Side-chain substitutions in a minibinder against 7-cyano-7-deazaguanine reductase

The target is a bacterial NADPH-dependent 7-cyano-7-deazaguanine reductase, an enzyme in the pathway to the tRNA nucleoside queuosine. The site combines a helical face, bearing Leu23, Lys74, Leu78, Phe81, Ser82 and Arg84, with loop residues that include Lys14, Tyr15, Tyr17, Glu25 and Gln85.

Target sequence: MTEKFRQLGSGETKYEYQVNPELLETFTNPYPDRPYKVTFTTQEVTSLCPITGQPDFYRITIRYIPARHCLESKSLKLYLFSFRQSGMFAETMANRILDDLVQVCGPRWMQVESVMNPRGGIGLTVVVEHGVDDLV

Starting binder sequence: SNMTIREFMYQSFLEAFREVFGDMSEEEIEEIAKEIAEEFEDSKEEISEEEFNEIMDALAEYLREQGFDEKELIVFRMMGAEILKRYNQ

This is the structural model for those sequences.
């Protein structure tokens, strides 16, 4: 049995579609003195084509060298879901992800690679980077 | 759509939970999607955003009792907003 909740007076909360970097969480890097790389690979991230409104699907790979903070993986998944109803070009989405992740965790180096499922036989891959990869 | 709102909500939340909360077992996801769907009428009528949000508020409390944290609940409400748009077209 479910009871309805009365809306609060003038403080009514509305939920809207938007990219939400506040979903992101970090934890303290346990090895701040030793540089190392972390890689996240996602299977399918969805956004909307800004022209047609149709869904586009991406495989996103995030690689980074943490400084003081590491990305918490469940929150990253929630953050990526927040793109689902946003109209964005592939280039815009990849750069936005990079900027939001850099802001939240301040890595020494980060790369976001976005591979879009093909349309019309042309593949699209966007690679964006921040910082310097000094583990070469 | 040939689906009632209840059927539509079941399928839609089932798919969304598999996508986002895939670390949950399939059995748990199916049970939660079923509980969600049971809060909606078995009819083909449109539902207002206000009525939908009242149901979502009640469902958010249910999910909190199932152990969902506040950020997961934010994403749950994003799911609901998208699903409502698709149902009402």
């Amino acid at each position: 049995m479910t009871e309805k909740f009365r809306q609060l007076g003038s403080g009514e909360t509305k939920y809207e579609y938007q990219v939400n970097p506040e979903l992101l969480e970090t934890f303290t890097n346990p090895y701040p003195d030793r540089p190392y790389k972390v890689t996240f690979t996602t299977q399918e991230v969805t956004s909307l084509c800004p022209i047609t409104g149709q869904p586009d699907f991406y495989r996103i790979t995030i690689r980074y060298i943490p400084a003081r903070h590491c990305l918490e993986s469940k929150s990253l998944k929630l953050y990526l879901f927040s793109f689902r109803q946003s109209g964005m070009f592939a280039e815009t989405m990849a750069n936005r992800i990079l900027d939001d992740l850099v802001q939240v965790c301040g890595p020494r180096w980060m790369q976001v690679e976005s591979v879009m499922n093909p349309r019309g036989g042309i593949g699209l891959t966007v690679v964006v980077e921040h910082g310097v990869d000094d583990l070469v | 759509s040939n689906m009632t709102i209840r059927e539509f909500m079941y399928q839609s939340f089932l798919e969304a939970f598999r996508e986002v909360f895939g670390d949950m077992s399939e059995e748990e996801i199916e049970e939660i999607a079923k509980e969600i769907a049971e809060e909606f009428e078995d009819s083909k009528e449109e539902i207002s955003e206000e009525e939908f949000n009242e149901i979502m508020d009640a469902l958010a409390e249910y999910l909190r009792e199932q152990g969902f944290d506040e950020k997961e609940l934010i994403v749950f409400r994003m799911m609901g907003a998208e699903i409502l748009k698709r149902y009402n077209q």

All structures and binding outcomes described here are computed predictions rather than measurements.

The starting design, an 89-residue helical minibinder, is the first baseline. It meets the target mainly through helix 4, which lays Ile74, Val75, Met78 and Met79 against the helical face, while helix 1 contributes Glu19 and Val20. Each variant is built on the current baseline and compared with it.

1. Substituting binder Glu82 to Asp, in helix 4, gives a variant that ranks higher and becomes the baseline. Both acids form a salt bridge with target Arg84 and a hydrogen bond with target Gln85. Asp is one methylene shorter and may hold these partners with less loss of flexibility, although the contacts show no clear cause for the gain.

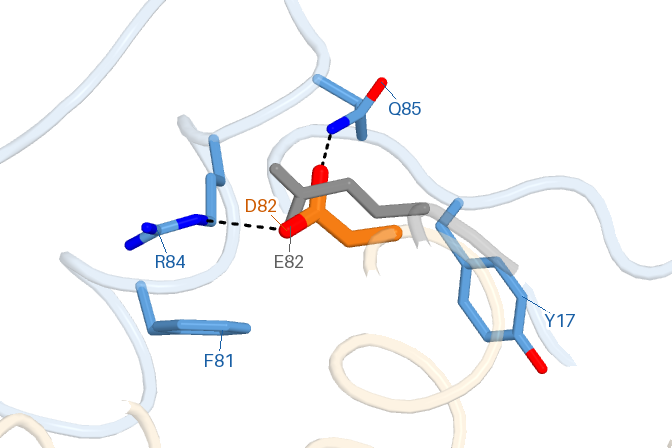
Binder Glu82 to Asp near target Tyr17, Phe81, Arg84 and Gln85, with the old side chain in gray, the new one in orange and target residues in blue. Dashes in these pictures mark polar contacts in a single prediction; the text follows the consensus of the predictions, so the two can differ.

2. With Glu19 to Met and Lys71 to Arg, predicted affinity decreases, and the baseline stands. Binder Glu19 normally touches target Phe81 and pairs with Arg84, while binder Lys71 pairs with target Glu25 and hydrogen-bonds to the backbone of Glu22 and Leu23. Met cannot form a salt bridge, and Arg presents its charge in a different shape. The variant has no reliable pose, and either change could be responsible.

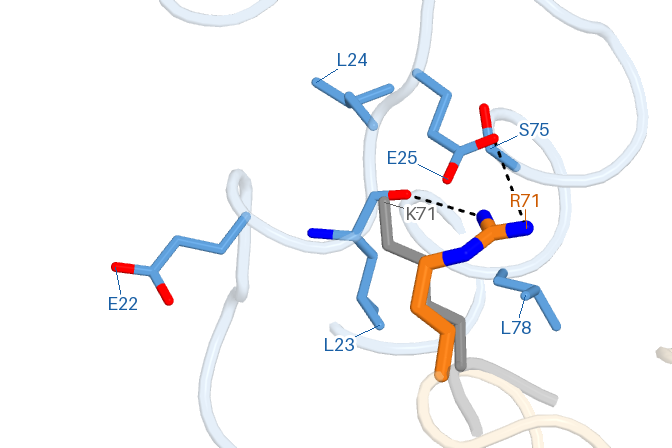
Binder Lys71 to Arg beside target Glu22, Leu23, Leu24 and Glu25.

3. Combining Ile74 to Phe with Met79 to Tyr is far inferior by the score, and neither is kept. The original helix 4 side chains rest on target Leu23 and Phe81, respectively. Rigid rings may be too bulky for one or both places, but the binder cannot be positioned with enough certainty to tell.

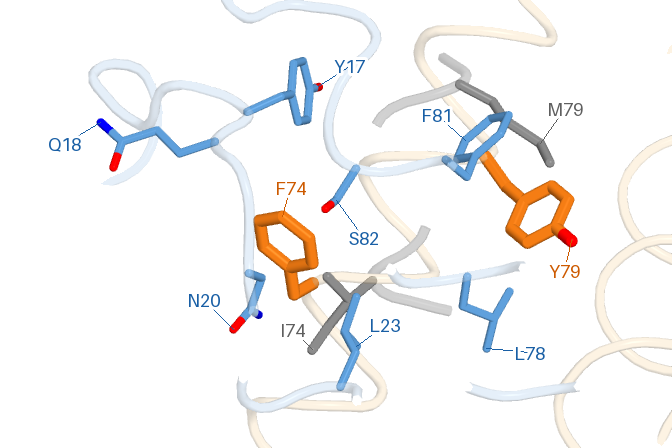
Binder Ile74 to Phe and Met79 to Tyr near target Tyr17, Leu23, Leu78 and Phe81.

4. Lys44 to Glu leaves the ranking essentially unchanged and is not adopted. This binder loop position makes no consistent target contact with either side chain, which probably explains its tolerance of a charge reversal.

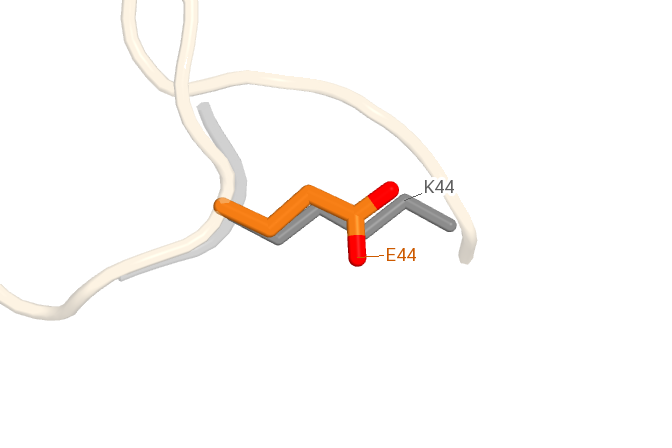
Binder Lys44 to Glu, with no target residue close enough to be drawn.

5. The variant carrying Asn53 to Asp and Leu84 to Trp is predicted to bind much better and becomes the baseline. Neither original residue engages the target steadily. Binder Asp53, in helix 3, now forms a salt bridge with target Lys14 and a hydrogen bond with Tyr15. Binder Trp84, in helix 4, lies against the same tyrosine, as do binder Glu49, Phe52 and Ala81. Enclosing the ring while pairing the neighbouring charge plausibly explains the gain, but the two substitutions cannot be credited separately.

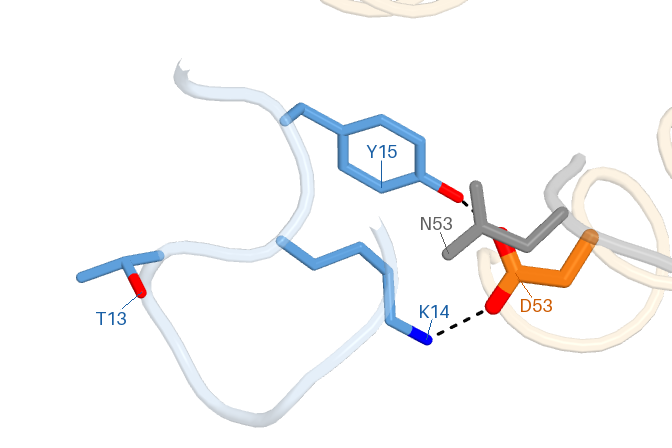
Binder Asn53 to Asp beside target Thr13, Lys14 and Tyr15.

6. When Glu49 is changed to Asp, the modelled interface deteriorates, so Glu stays. This helix 3 residue leaves target Tyr15 and instead hydrogen-bonds to the target backbone from Ser10 to Glu12. Binder Phe52 and Ala81 also lose Tyr15, as does the hydrogen bond from Asp53. The new bonds apparently do not compensate for loosening the cluster around the ring.

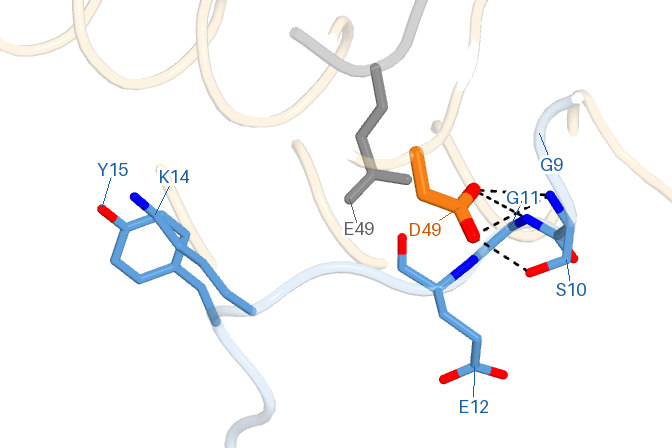
Binder Glu49 to Asp near target Gly9, Ser10, Gly11, Glu12, Lys14 and Tyr15.

7. Val20 to Glu together with Asp53 to Asn ranks far lower and is discarded. The first puts a charge where the binder meets the nonpolar ring of target Phe81, and the second removes the charge that pairs with target Lys14. Both could be costly, but no dependable pose emerges and their effects are not separated.

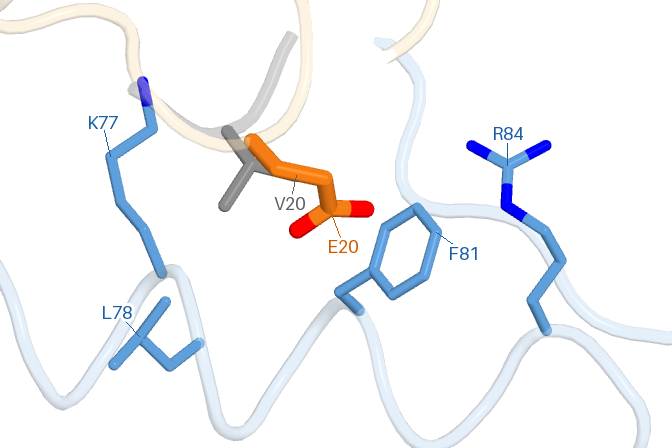
Binder Val20 to Glu, laid onto the earlier design's pose, near target Lys77, Leu78, Phe81 and Arg84.

8. Predicted affinity decreases sharply with Asp53 to Tyr and Ile74 to Val, and the baseline is retained. Binder Val74 still reaches target Leu23. Binder Tyr53 touches target Lys14 and Tyr15, but without the salt bridge or hydrogen bond, and binder Glu49, Phe52 and Trp84 all lose Tyr15. Disruption of this cluster is a likely cause, though the smaller Val74 may contribute.

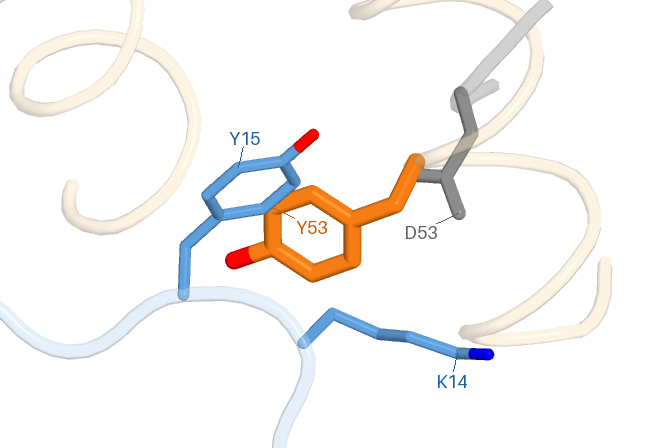
Binder Asp53 to Tyr beside target Lys14 and Tyr15.

9. Glu49 to Thr is predicted to bind worse and is set aside. The short, branched side chain meets target Thr13 instead of Tyr15, and the pose shifts. Binder Asp57 gains a salt bridge with target Lys14, but Phe52 and Ala81 again lose Tyr15, and Asp53 loses its hydrogen bond to it. As with Asp49, the side chain may lack the reach to support the ring.

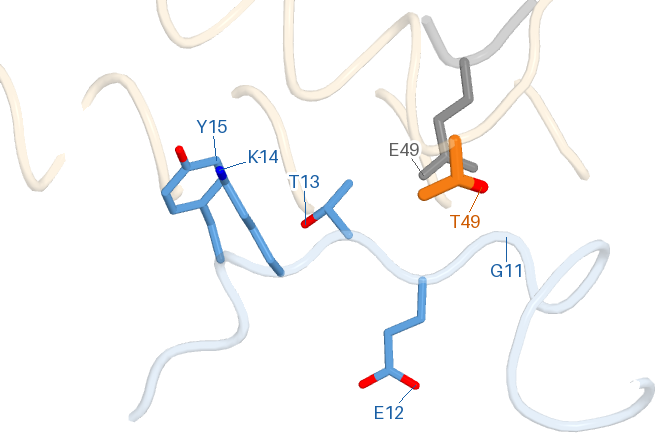
Binder Glu49 to Thr near target Glu12, Thr13, Lys14 and Tyr15.

10. Changing Lys85 to Leu, in helix 4, makes the variant far inferior by the score, so Lys remains. The lysine only grazes target Tyr15, Glu16 and Gln85, and leucine keeps just the last of these light contacts. Binder Asp82 also loses its hydrogen bond and packing with target Tyr17. The penalty is large for so little direct contact, perhaps because a positive charge near target Glu16 helps steady the loop.

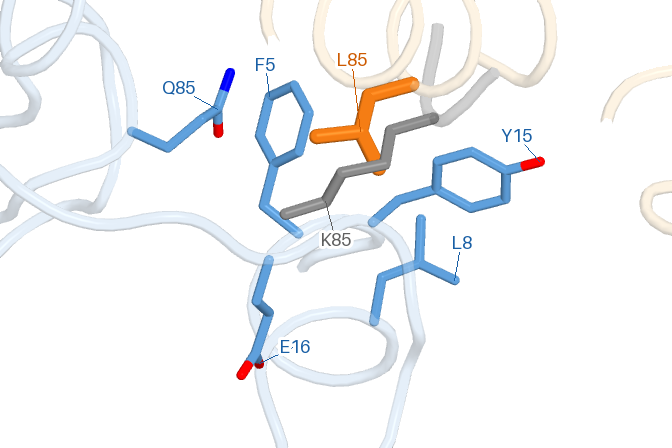
Binder Lys85 to Leu near target Tyr15, Glu16 and Gln85.

11. With Met78 to Ile, the modelled interface deteriorates markedly, and the substitution is dropped. Binder Met78 spans target Tyr17, Phe81 and Ser82, whereas Ile misses Tyr17. The pose moves, breaking the Glu49 contact and Asp53 hydrogen bond with target Tyr15, and the packing of binder Glu72 against target Lys74. A long, unbranched side chain appears better suited to bridging the target's helix and loop.

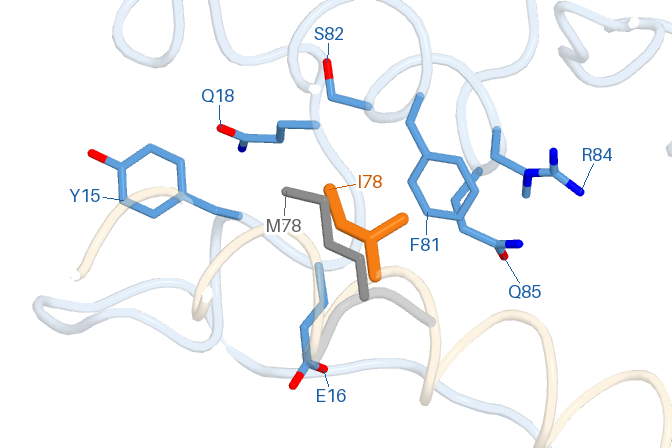
Binder Met78 to Ile near target Tyr15, Phe81, Ser82 and Gln85.

12. Met79 to Leu ranks much lower and is not carried forward. Both side chains lie against target Phe81, although in the variant binder Glu19 no longer touches that ring. Flexible methionine may fit the aromatic surface more closely than branched leucine, but the contacts do not account for the size of the loss.

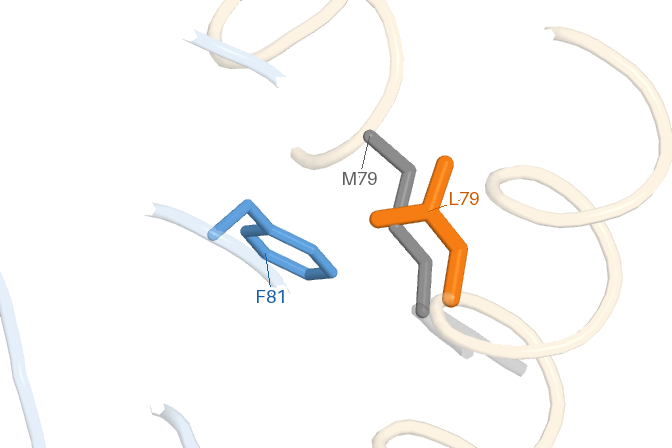
Binder Met79 to Leu beside target Phe81.

13. The Glu49 to Leu variant is predicted to bind far worse, leaving the baseline in place. Binder Leu49 loses target Tyr15 and merely brushes Gly11 as the pose shifts. Since neither a shorter acid, a small polar residue nor a hydrophobic one keeps the contact, this position seems to need both the length and the polar tip of Glu.

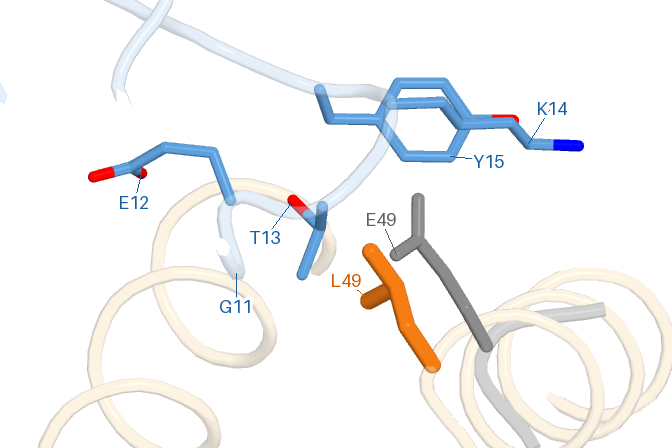
Binder Glu49 to Leu near target Gly11, Thr13, Lys14 and Tyr15.

14. On changing Met78 to Gln, predicted affinity decreases steeply, and Met is kept. No trustworthy pose is obtained. Gln is similar in length to Met, but would place a polar amide between target Tyr17 and Phe81. Taken with the Ile variant, this suggests that the position needs nonpolar character as well as reach.

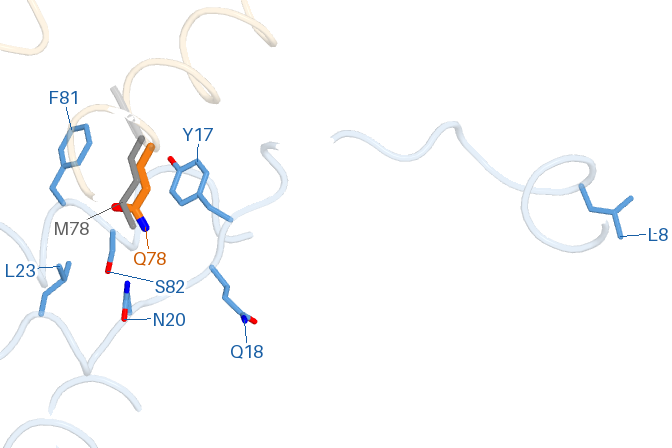
Binder Met78 to Gln near target Tyr17, Leu23, Phe81 and Ser82.

15. Lys85 to Thr also ranks far lower and is rejected. Like Leu, it retains only a faint contact with target Gln85, and binder Asp82 again loses its hydrogen bond to target Tyr17. Binder Phe52 loses Tyr15, and Asp53 no longer packs against target Lys14. Polarity alone seems insufficient at position 85, which points to the length or charge of lysine.

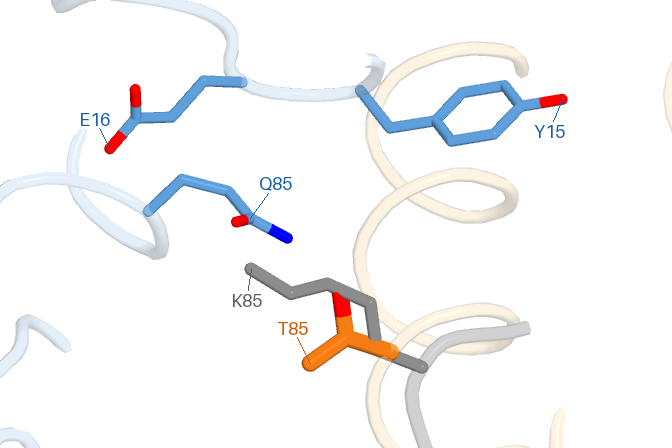
Binder Lys85 to Thr near target Tyr15, Glu16 and Gln85.

16. With Ala16 to Leu, in helix 1, the modelled interface improves, and this variant becomes the baseline. Alanine makes no lasting target contact, but leucine reaches target Phe81, joining binder Val20, Val75, Met78 and Met79 around the ring. The gain probably comes from burying more nonpolar surface while leaving the other contacts intact.

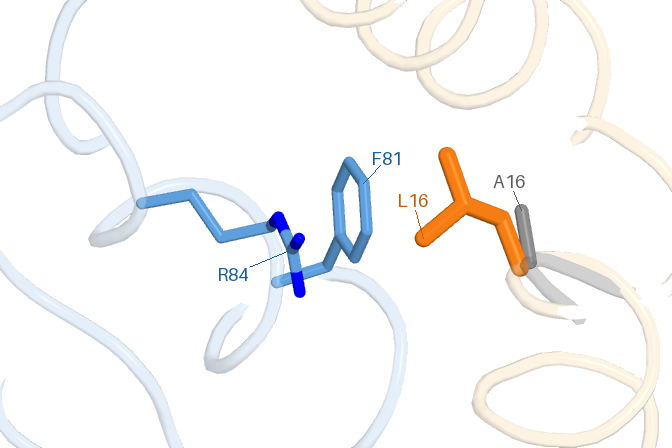
Binder Ala16 to Leu beside target Phe81 and Arg84.

17. Reverting Asp82 to Glu is inferior by the score, so Asp stays. The salt bridge with target Arg84 survives, but the hydrogen bonds to target Tyr17 and Gln85 and the packing on Tyr17 disappear. Binder Arg86 also comes close to the like charge of target Arg84. In agreement with the first variant, the shorter acid appears to fit this spot better.

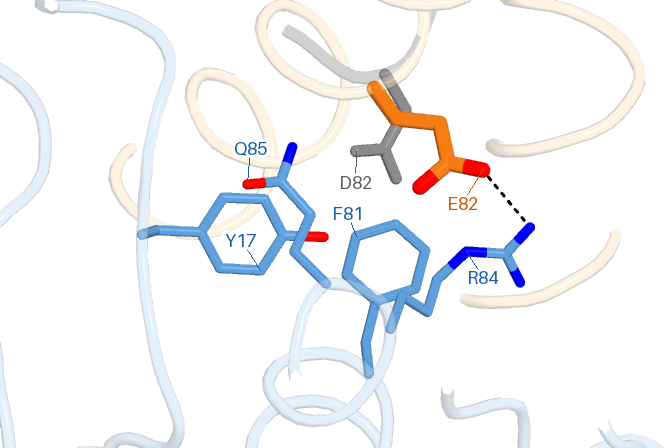
Binder Asp82 to Glu near target Tyr17, Phe81, Arg84 and Gln85.

The best design is variant 16, which carries Ala16 to Leu, Asn53 to Asp, Glu82 to Asp and Leu84 to Trp. It ranks far higher than the starting design, and its interface is predicted with confidence. In this model, binder Lys85 packs against target Tyr15 and forms a salt bridge with Glu16, consistent with its sensitivity to substitution.

Final binder sequence: SNMTIREFMYQSFLELFREVFGDMSEEEIEEIAKEIAEEFEDSKEEISEEEFDEIMDALAEYLREQGFDEKELIVFRMMGADIWKRYNQ

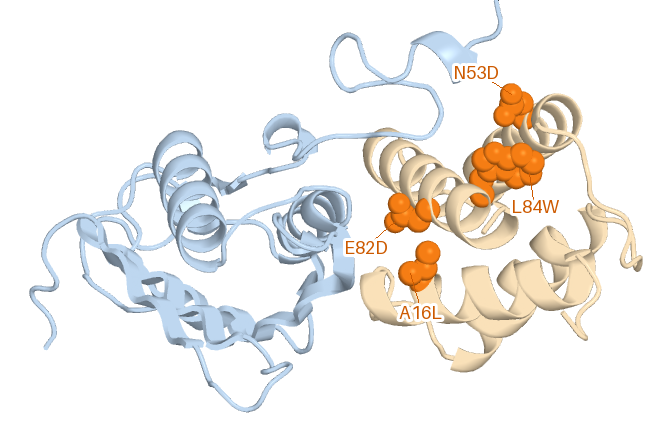
The whole final complex, with the target in pale blue, the binder in pale orange and side chains that differ from the start as orange spheres.

The predictions favor a binder that surrounds two aromatic residues of the target. Phe81 is best covered by nonpolar side chains: Leu16, Val20, Val75 and the flexible Met78 and Met79, with Ile74 on nearby target Leu23. Tyr15 suits a mixed enclosure of binder Phe52, Ala81 and Trp84, a long Glu49 and a hydrogen-bonding Asp53.

Around these patches, the models favor complementary charges. Binder Asp53 pairs with target Lys14, Lys85 with Glu16, Lys71 with Glu25, Glu72 with Lys74, and both Glu19 and the short Asp82 with Arg84. The predictions argue against shortening Glu49 or making it hydrophobic, lengthening Asp82, replacing Lys85 with a shorter neutral residue, branching either methionine, or making position 78 polar. Larger rings at 74 and 79, a charge at 20, Met19 with Arg71, and removal of the acid at 53 also fare poorly, though only as parts of paired substitutions.